Side-chain variation in a minibinder against a Gfo/Idh/MocA family oxidoreductase

The surface covered by the binder was made mostly of loops and helices, with exposed aromatic and aliphatic side chains lying among charged ones of both signs. It belonged to a Gfo/Idh/MocA family oxidoreductase from Alphaproteobacteria, and the binder was a helical miniprotein of 93 residues. No binding measurements entered this work, and every structure and effect was predicted.

The target sequence, possibly one domain of the protein, was: MQDNIVRWGILGTGGIVGDFLDGASGSATGKVAAISARARARAWLASEFPGLDIYEGYDSLLSLPEVDAIYIATPHPFHAEWAIKAAQAGKHVLCEKPAGMNAAEVEAMIAAASYSGTFLGEAYMYRLHPITAFILDLLDAGKIGQLRMIRSSFGFAMPERNTQHRLFDPALGGGAILDVGGYPMSIARLLAGHAEGREGIEPVSIDGQLRRGPTGVDEIATATAIFSNGIIAQLSASITLGQDNVLQLVGTGGRLEVDAFWYGSGKQGGTAHIRFTPPEGQTELIPFTEERNVYSFQFEAANEAILAGRENFESPGMTHTDSLANARALDRWIAGARHVEPPLF

The starting binder was: PLRRIRRLMSGESQDGERLMESLLEAYEEVPDEHRAAMDELLEALADPSKLDEFDRRNAALRERFRDSPEVQRLLQAAEDVAELIRAIQARAQ

Predicted starting complex, target first:
Amino acid sequence: MQDNIVRWGILGTGGIVGDFLDGASGSATGKVAAISARARARAWLASEFPGLDIYEGYDSLLSLPEVDAIYIATPHPFHAEWAIKAAQAGKHVLCEKPAGMNAAEVEAMIAAASYSGTFLGEAYMYRLHPITAFILDLLDAGKIGQLRMIRSSFGFAMPERNTQHRLFDPALGGGAILDVGGYPMSIARLLAGHAEGREGIEPVSIDGQLRRGPTGVDEIATATAIFSNGIIAQLSASITLGQDNVLQLVGTGGRLEVDAFWYGSGKQGGTAHIRFTPPEGQTELIPFTEERNVYSFQFEAANEAILAGRENFESPGMTHTDSLANARALDRWIAGARHVEPPLF
Amino acid sequence: PLRRIRRLMSGESQDGERLMESLLEAYEEVPDEHRAAMDELLEALADPSKLDEFDRRNAALRERFRDSPEVQRLLQAAEDVAELIRAIQARAQ
Repeated sequence: MQDNIVRWGILGTGGIVGDFLDGASGSATGKVAAISARARARAWLASEFPGLDIYEGYDSLLSLPEVDAIYIATPHPFHAEWAIKAAQAGKHVLCEKPAGMNAAEVEAMIAAASYSGTFLGEAYMYRLHPITAFILDLLDAGKIGQLRMIRSSFGFAMPERNTQHRLFDPALGGGAILDVGGYPMSIARLLAGHAEGREGIEPVSIDGQLRRGPTGVDEIATATAIFSNGIIAQLSASITLGQDNVLQLVGTGGRLEVDAFWYGSGKQGGTAHIRFTPPEGQTELIPFTEERNVYSFQFEAANEAILAGRENFESPGMTHTDSLANARALDRWIAGARHVEPPLF
Repeated sequence: PLRRIRRLMSGESQDGERLMESLLEAYEEVPDEHRAAMDELLEALADPSKLDEFDRRNAALRERFRDSPEVQRLLQAAEDVAELIRAIQARAQ
């Protein structure tokens, strides 16, 4: 039996790198062998992740012939630069969200991958979790009739006093819309597109609001997005305000609700209960069980795409068209949002 | 001590996940010559029975390193984690 495995290097450090490594653990389709980090992170990386070769400087990792693919976990503004350089070096790329700071950067990243014939994927992990496909199956089965309205949020409460944190630094791409706004936007676009048999589609209109904090980044943001098929999405994102992160789908035949949606059935596995409420009658609980770490699915999907010679995820994963449309929608949300003034008290 | 801190904060909350991410990012930025002092602080953070010691160490280090933005960021991230650990311990009682 021939060993056909994708060999990964990591650009960047931080908590999401640990999550990526957890998802890769025990994979039959890929392994992580190297990380590029600053020299001062070497000792703690060696302690935390034994067996990982540690390099200084991102360029050195890109020149390694034993590395096939790069996971990019740098701060937001550096995503496009290093994804393009990795593609130019013949490396496949899984890039942390948001893939670029704006649609122009995402477009350039896609162009570089296409020119080099390499894979590029954007790491909206929930798209590849089986619960997402299960929700699409429920819609296809007519569980709620015709989908009409979507509500989605991604919120957490980082203390505002942490003004030097990257989340609050405009120069590092901070703010709620850039950090987590892509999640509600991307699921709304996926579901609206699915209603027409398409990938995620771009809204025809976005009407949004945001509240800035002392550093000038948006700390709380909302939007109403309207799609050409008449579906309306109500979206919110926050970095200083915790939210329940419920995904709610409302249709002519009832509604579906999934609590704490972004980790599927649990970060390390578990059972989620999807609530179905018909127009008349009692709420039904639909159990969904998945035992695997939530990051394993995107790792396997990227490996499968790479081994098959594809340049994209397949839907419901973020395709190139889907990622670009999401970036355009986020640009429109940012540019068009009305700024909510602080209360007088 | 970072693994132990992560376990104290384990759960499904996005708040805890983001605070731990913030702590790791700040720790990465600390200059090597200051790392031993930061490791001692984090050992106190990793043991909930030592959170009063943590507070005293954090306050002393804030003054000692007031001119190091990298250290100040770590000390703030560690304080935020300590607040969550206290809240978790209070709920367990």

Helix 2 of the starting binder made most of the contacts, spanning the target surface from F154 and Y263 past R166 to W44. Helix 1 met target E48, while D80 and E83 of helix 5 paired with target R161. Each step was built on and compared with the best design up to that point, called the reference.

In step 1, introducing E29->W gave a decline in predicted binding. Binder E29, in helix 2, had only grazed target R40. The variant could not be placed reliably on the target, so its contacts offered no explanation, although a bulky, uncharged ring may have suited this basic edge less well than a carboxylate. The starting design remained the reference.

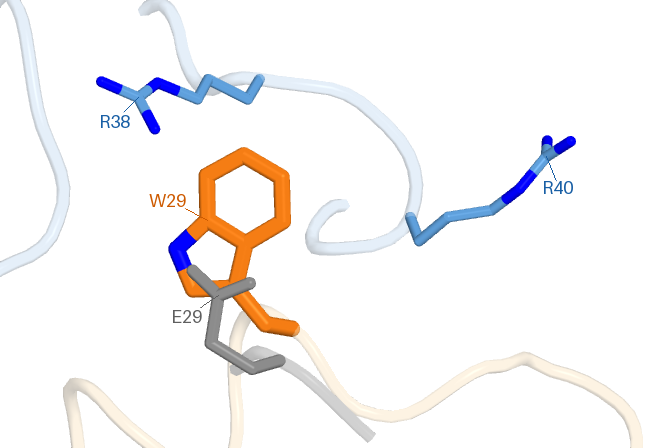
Binder swap E29->W, with the old side chain in gray, the new one in orange and target R38 and R40 in blue. Throughout, dashed lines are the polar contacts of just the one model drawn; the text counts only contacts that most of the models share.

In step 2, variant R3->Y + Y27->F was predicted to be affinity-lowering. Binder R3, in helix 1, had formed a salt bridge with target E48 and hydrogen bonds to the backbone of S47 and E48. Binder Y27, in helix 2, had rested against target W44. One swap removed a positive charge and the other a hydroxyl, but their effects could not be separated, and no dependable model of the complex emerged. Both were discarded.

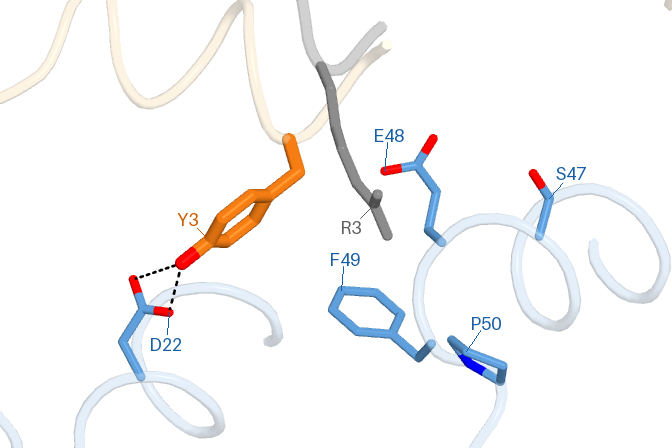
Binder swap R3->Y beside target D22, S47, E48, F49 and P50.

Following E29->L in step 3, the modelled complex showed impaired binding. The marginal contact of binder E29 with target R40 again gave way to an uncertain binding mode. Two hydrophobic residues of different size had now fared poorly here, which suggested that the loss of charge or polarity mattered more than bulk. The glutamate stayed.

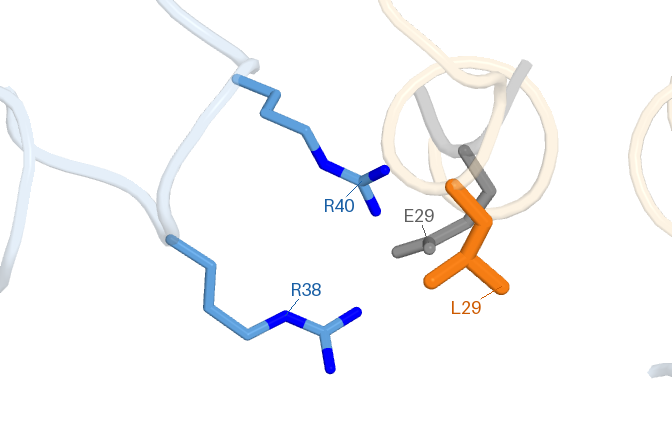
Binder swap E29->L near target R38 and R40.

Step 4, variant E17->I + E25->D, led to a predicted loss of affinity. In helix 2, binder E17 had lain against target Y263 and formed a salt bridge with K267, though it was also near the like charge of target D19. Binder E25 had paired with target R166. Isoleucine cannot form a salt bridge and aspartate has less reach than glutamate, so either swap might have broken an ion pair. The bound arrangement was too uncertain to tell, and neither was kept.

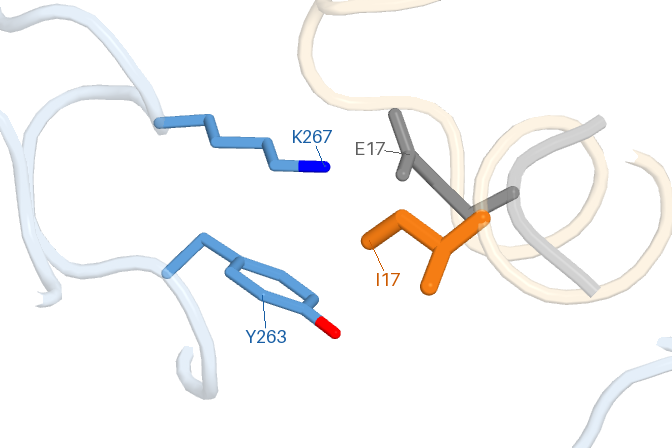
Binder swap E17->I with target Y263 and K267.

When S13->P + R18->Y was applied in step 5, predicted binding went up. Binder S13, at the start of helix 2, had made no lasting contact, whereas proline, which is well tolerated in a first helical turn, settled against target Y263 and K267. Binder R18 had touched target F156 and paired with D179, but close to the positive charges of target K97 and R166. Tyrosine reached D179 with a hydrogen bond instead and laid its ring against target F156, M158 and L167.

Added nonpolar contact and relief of repulsion were both plausible causes, and neither swap could be credited alone. Elsewhere, binder R6 gained a salt bridge with target D22, binder R3 lost its bridge with target E48, and binder D15 lost its hold on target A157. The double variant became the reference.

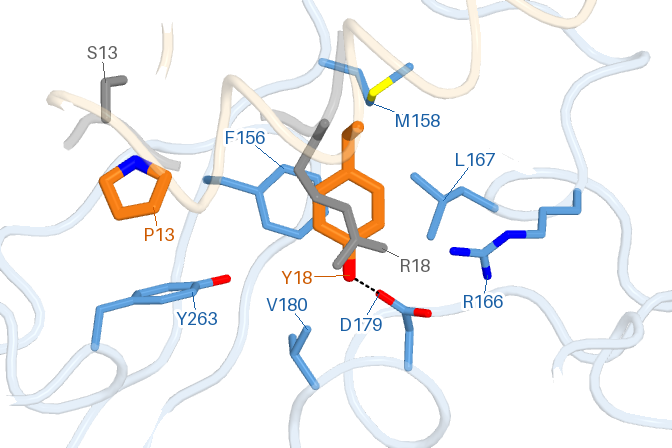
Binder swaps S13->P + R18->Y among target F156, M158, R166, L167, D179 and Y263.

Under E21->W + L24->Y in step 6, the computed interface became far weaker. In the middle of helix 2, binder E21 had formed a salt bridge with target R166, and binder L24 had leaned on target W44. The variant had no trustworthy placement on the target. Losing the ion pair, crowding the interface with two large rings, or both could have been responsible. The reference was unchanged.

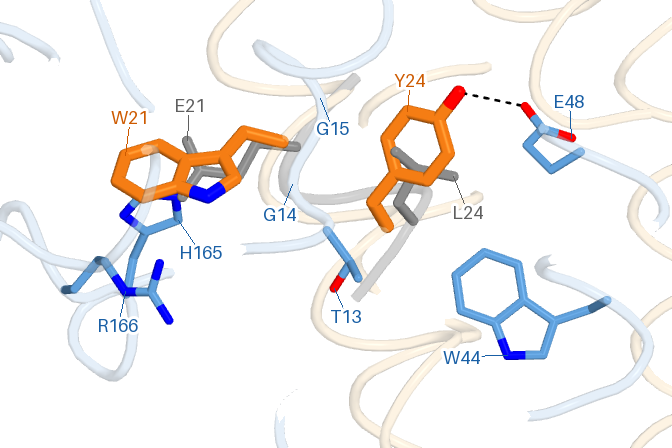
Binder swaps E21->W + L24->Y with target G14, G15, W44, E48, H165 and R166.

In step 7, introducing D15->L gave an improvement in predicted binding. Binder D15, in helix 2, had only skimmed target F156 and A157 in the reference, while leucine fitted against both and against M158. The likely benefit was that a nonpolar side chain could cover this hydrophobic loop without the cost of stripping water from a carboxylate. Binder Q14 also took over from E17 as a hydrogen-bond partner of target Y263. L15 was carried forward.

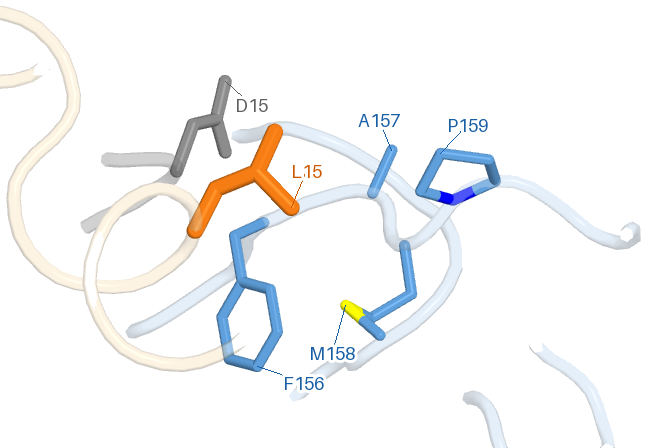
Binder swap D15->L beside target F156, A157, M158 and P159.

In step 8, variant L24->R was predicted to be affinity-preserving. Arginine kept the contact that leucine had made with target W44, presumably through its long stem and flat head group, and added a salt bridge with target E48. Binder R6 also paired with E48. These extra contacts brought no clear advantage, perhaps because ion pairs often repay little more than their desolvation, and L24 was retained.

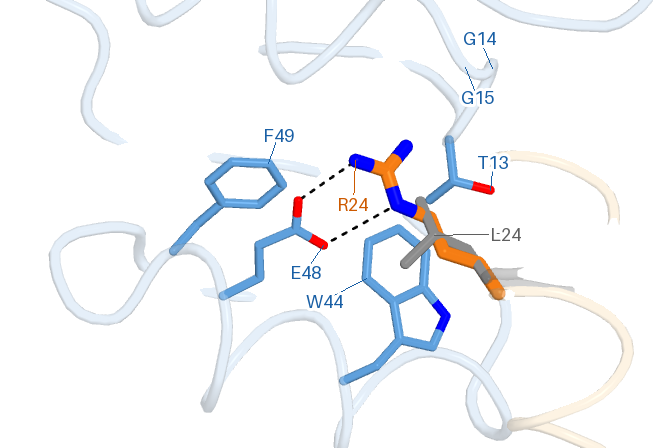
Binder swap L24->R with target T13, G14, G15, W44, E48 and F49.

Following L15->F in step 9, the complex showed poorer predicted binding. Phenylalanine still touched target A157 and M158 but exchanged F156 for P159. Along the same helix, binder Y18, L19 and E21 lost packing against target D179, M158 and G14, respectively. The larger ring may have displaced its neighbours, implying that shape mattered here as well as hydrophobicity. Leucine remained in the reference.

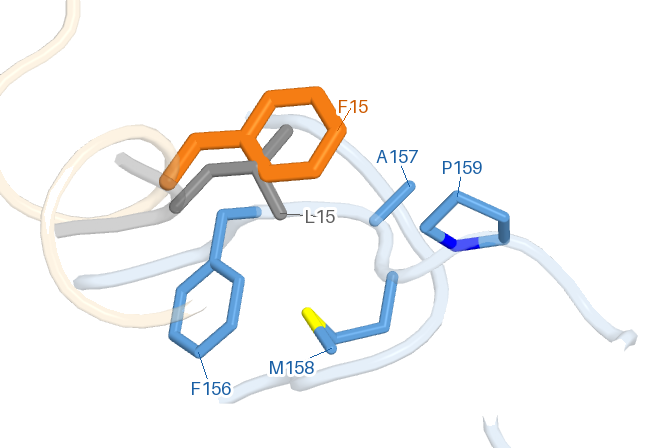
Binder swap L15->F beside target F156, A157, M158 and P159.

Step 10, variant S10->T, left predicted affinity about level. Binder S10, in the loop between helices 1 and 2, had made only glancing contact with target K267 and Q268. Threonine rested against K267, while binder L15 lost contact with target A157. An extra methyl group apparently offered little to these polar partners, and the swap was not adopted.

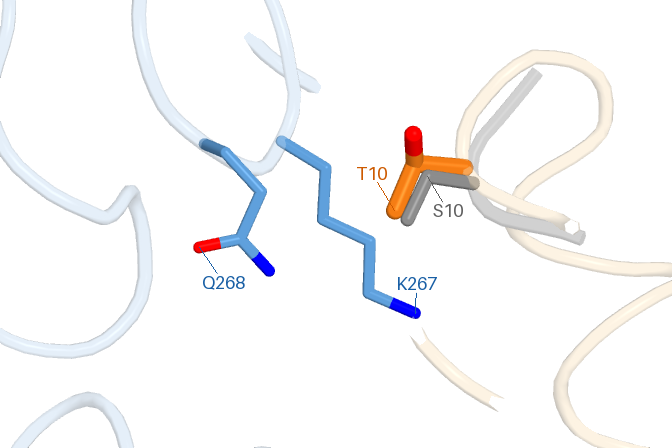
Binder swap S10->T near target K267 and Q268.

When R3->K was applied in step 11, modelled binding stayed essentially flat. Lysine preserved the positive charge and the hydrogen bond from the binder backbone to target E48, but lost the bond that arginine had made to the backbone of E48. That bond therefore seemed dispensable. Binder L15 and L19 also lost contact with target A157 and M158, respectively, at no evident cost. The reference kept R3.

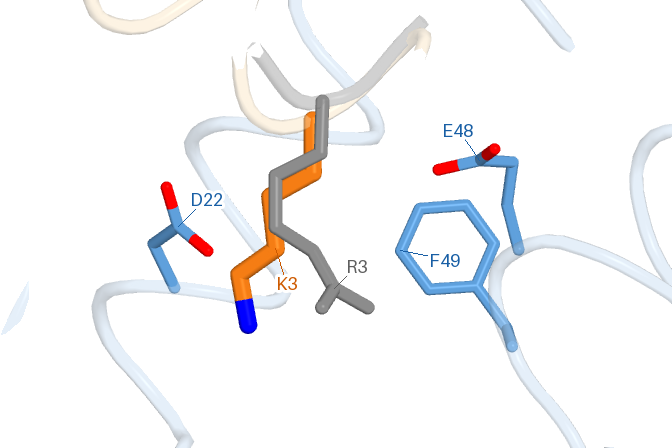
Binder swap R3->K with target D22, E48 and F49.

Under P1->K + E29->D in step 12, the predicted interface became neither clearly stronger nor weaker. The binder's N-terminal proline had scarcely met target E48, and lysine formed a hydrogen bond to it through its own backbone. Binder D29 made a salt bridge with target R38, which E29 had only brushed. The result was consistent with a preference for an acid at position 29, although the two swaps could have offset each other. Neither was carried forward.

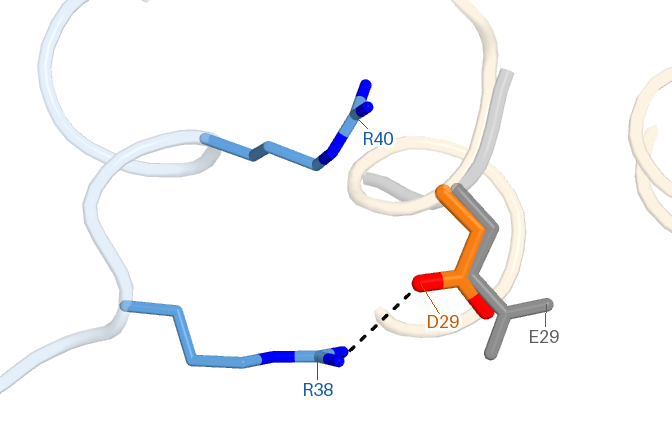
Binder swap E29->D near target R38 and R40.

In step 13, introducing R3->Y + P13->L produced a decline in computed binding. Binder Y3, like lysine before it, kept only the hydrogen bond from its own backbone to target E48, but it also lacked the charge. Binder P13 had touched target Y263, and leucine extended to F154, N245 and W262 as well. Meanwhile, binder E17 left target G15 and I16 for K267 and Y295. Leucine may have shifted the start of helix 2, but tyrosine at position 3 had now appeared in two unfavourable pairs, so the cause remained open. Both swaps were dropped.

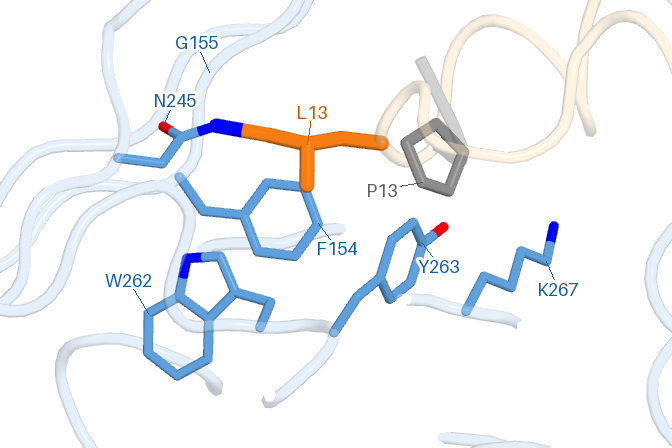
Binder swap P13->L among target F154, N245, W262, Y263 and K267.

In step 14, variant P1->Y + E21->S was predicted to lower affinity. Binder Y1 had as little contact with target E48 as the proline did. Binder S21 formed a hydrogen bond to the backbone of target G15, but gave up the packing on G14 and R166 and the salt bridge with R166. As in step 6, removing E21 accompanied a poorer result, which pointed to that ion pair without isolating it. The reference stood.

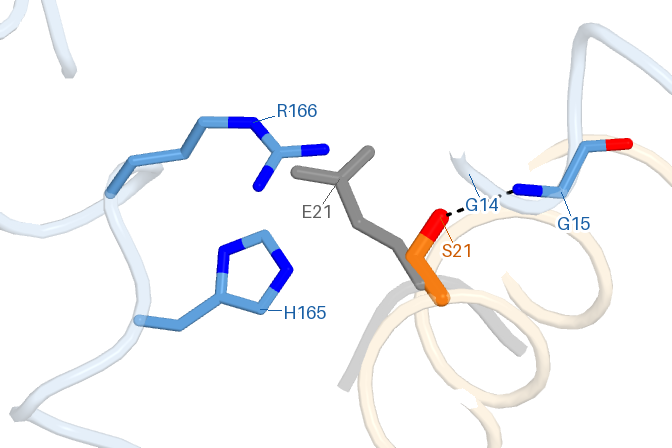
Binder swap E21->S with target G14, G15, H165 and R166.

Following S10->D in step 15, the modelled complex showed improved binding. Where serine had hardly engaged the target, aspartate lay against target K267, formed a salt bridge with it and hydrogen-bonded to Q268. Threonine had touched K267 without benefit, so the carboxylate was the probable source of the gain. In helix 1, binder R3 exchanged its bond to the backbone of target E48 for a salt bridge with D22, and binder R7 met target Q268. Binder L15 lost contact with target A157. The swap was kept.

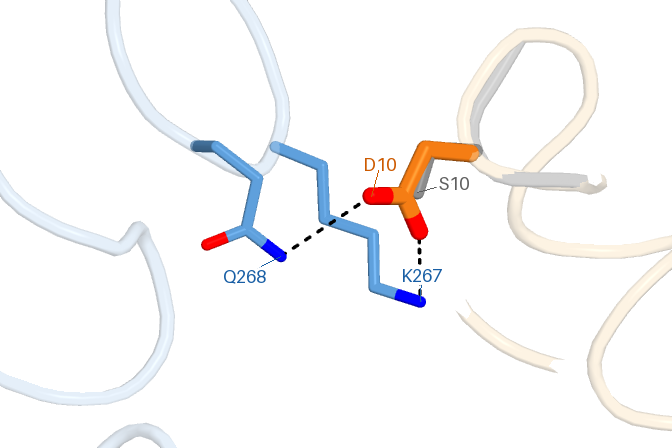
Binder swap S10->D near target K267 and Q268.

The best design overall carried S10->D + S13->P + D15->L + R18->Y. Its predicted binding was far better than that of the start, and its interface was modelled with confidence.

Its sequence was: PLRRIRRLMDGEPQLGEYLMESLLEAYEEVPDEHRAAMDELLEALADPSKLDEFDRRNAALRERFRDSPEVQRLLQAAEDVAELIRAIQARAQ

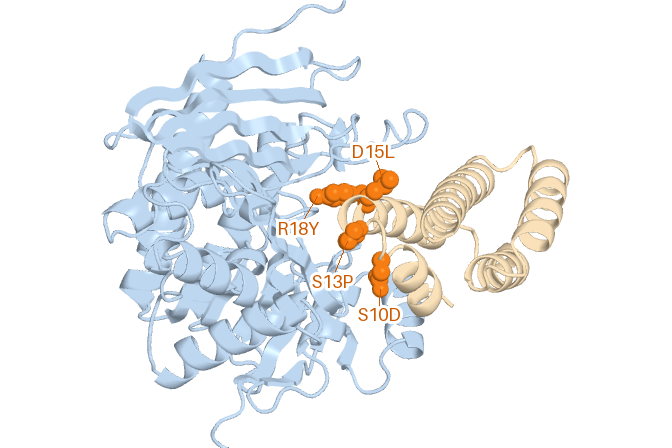
The whole final complex, with the target in pale blue, the binder in pale orange and the side chains that differ from the start as orange spheres.

Taken together, the predictions favoured a binder whose helix 2 presented nonpolar and aromatic side chains to the target's hydrophobic loops. This meant leucine at binder position 15 against target M158 and, as a pair, proline at 13 against target Y263 and tyrosine at 18 among target F156, M158 and L167, with a hydrogen bond to D179. Around this patch they favoured complementary charge, most clearly aspartate at binder position 10 for target K267 and probably glutamate at 21 for target R166. The helix 1 arginines faced target D19 and D22, and binder D80 and E83 faced target R161, though of these only R3 was varied. Binder position 3 accepted arginine or lysine, and position 24 accepted leucine or arginine against target W44.

The predictions disfavoured phenylalanine at binder position 15 and hydrophobic residues at 29. On the weaker evidence of paired swaps, they also disfavoured tyrosine at 3, leucine at 13, the joint replacement of E17 and E25, and above all large aromatic rings at 21 and 24 together.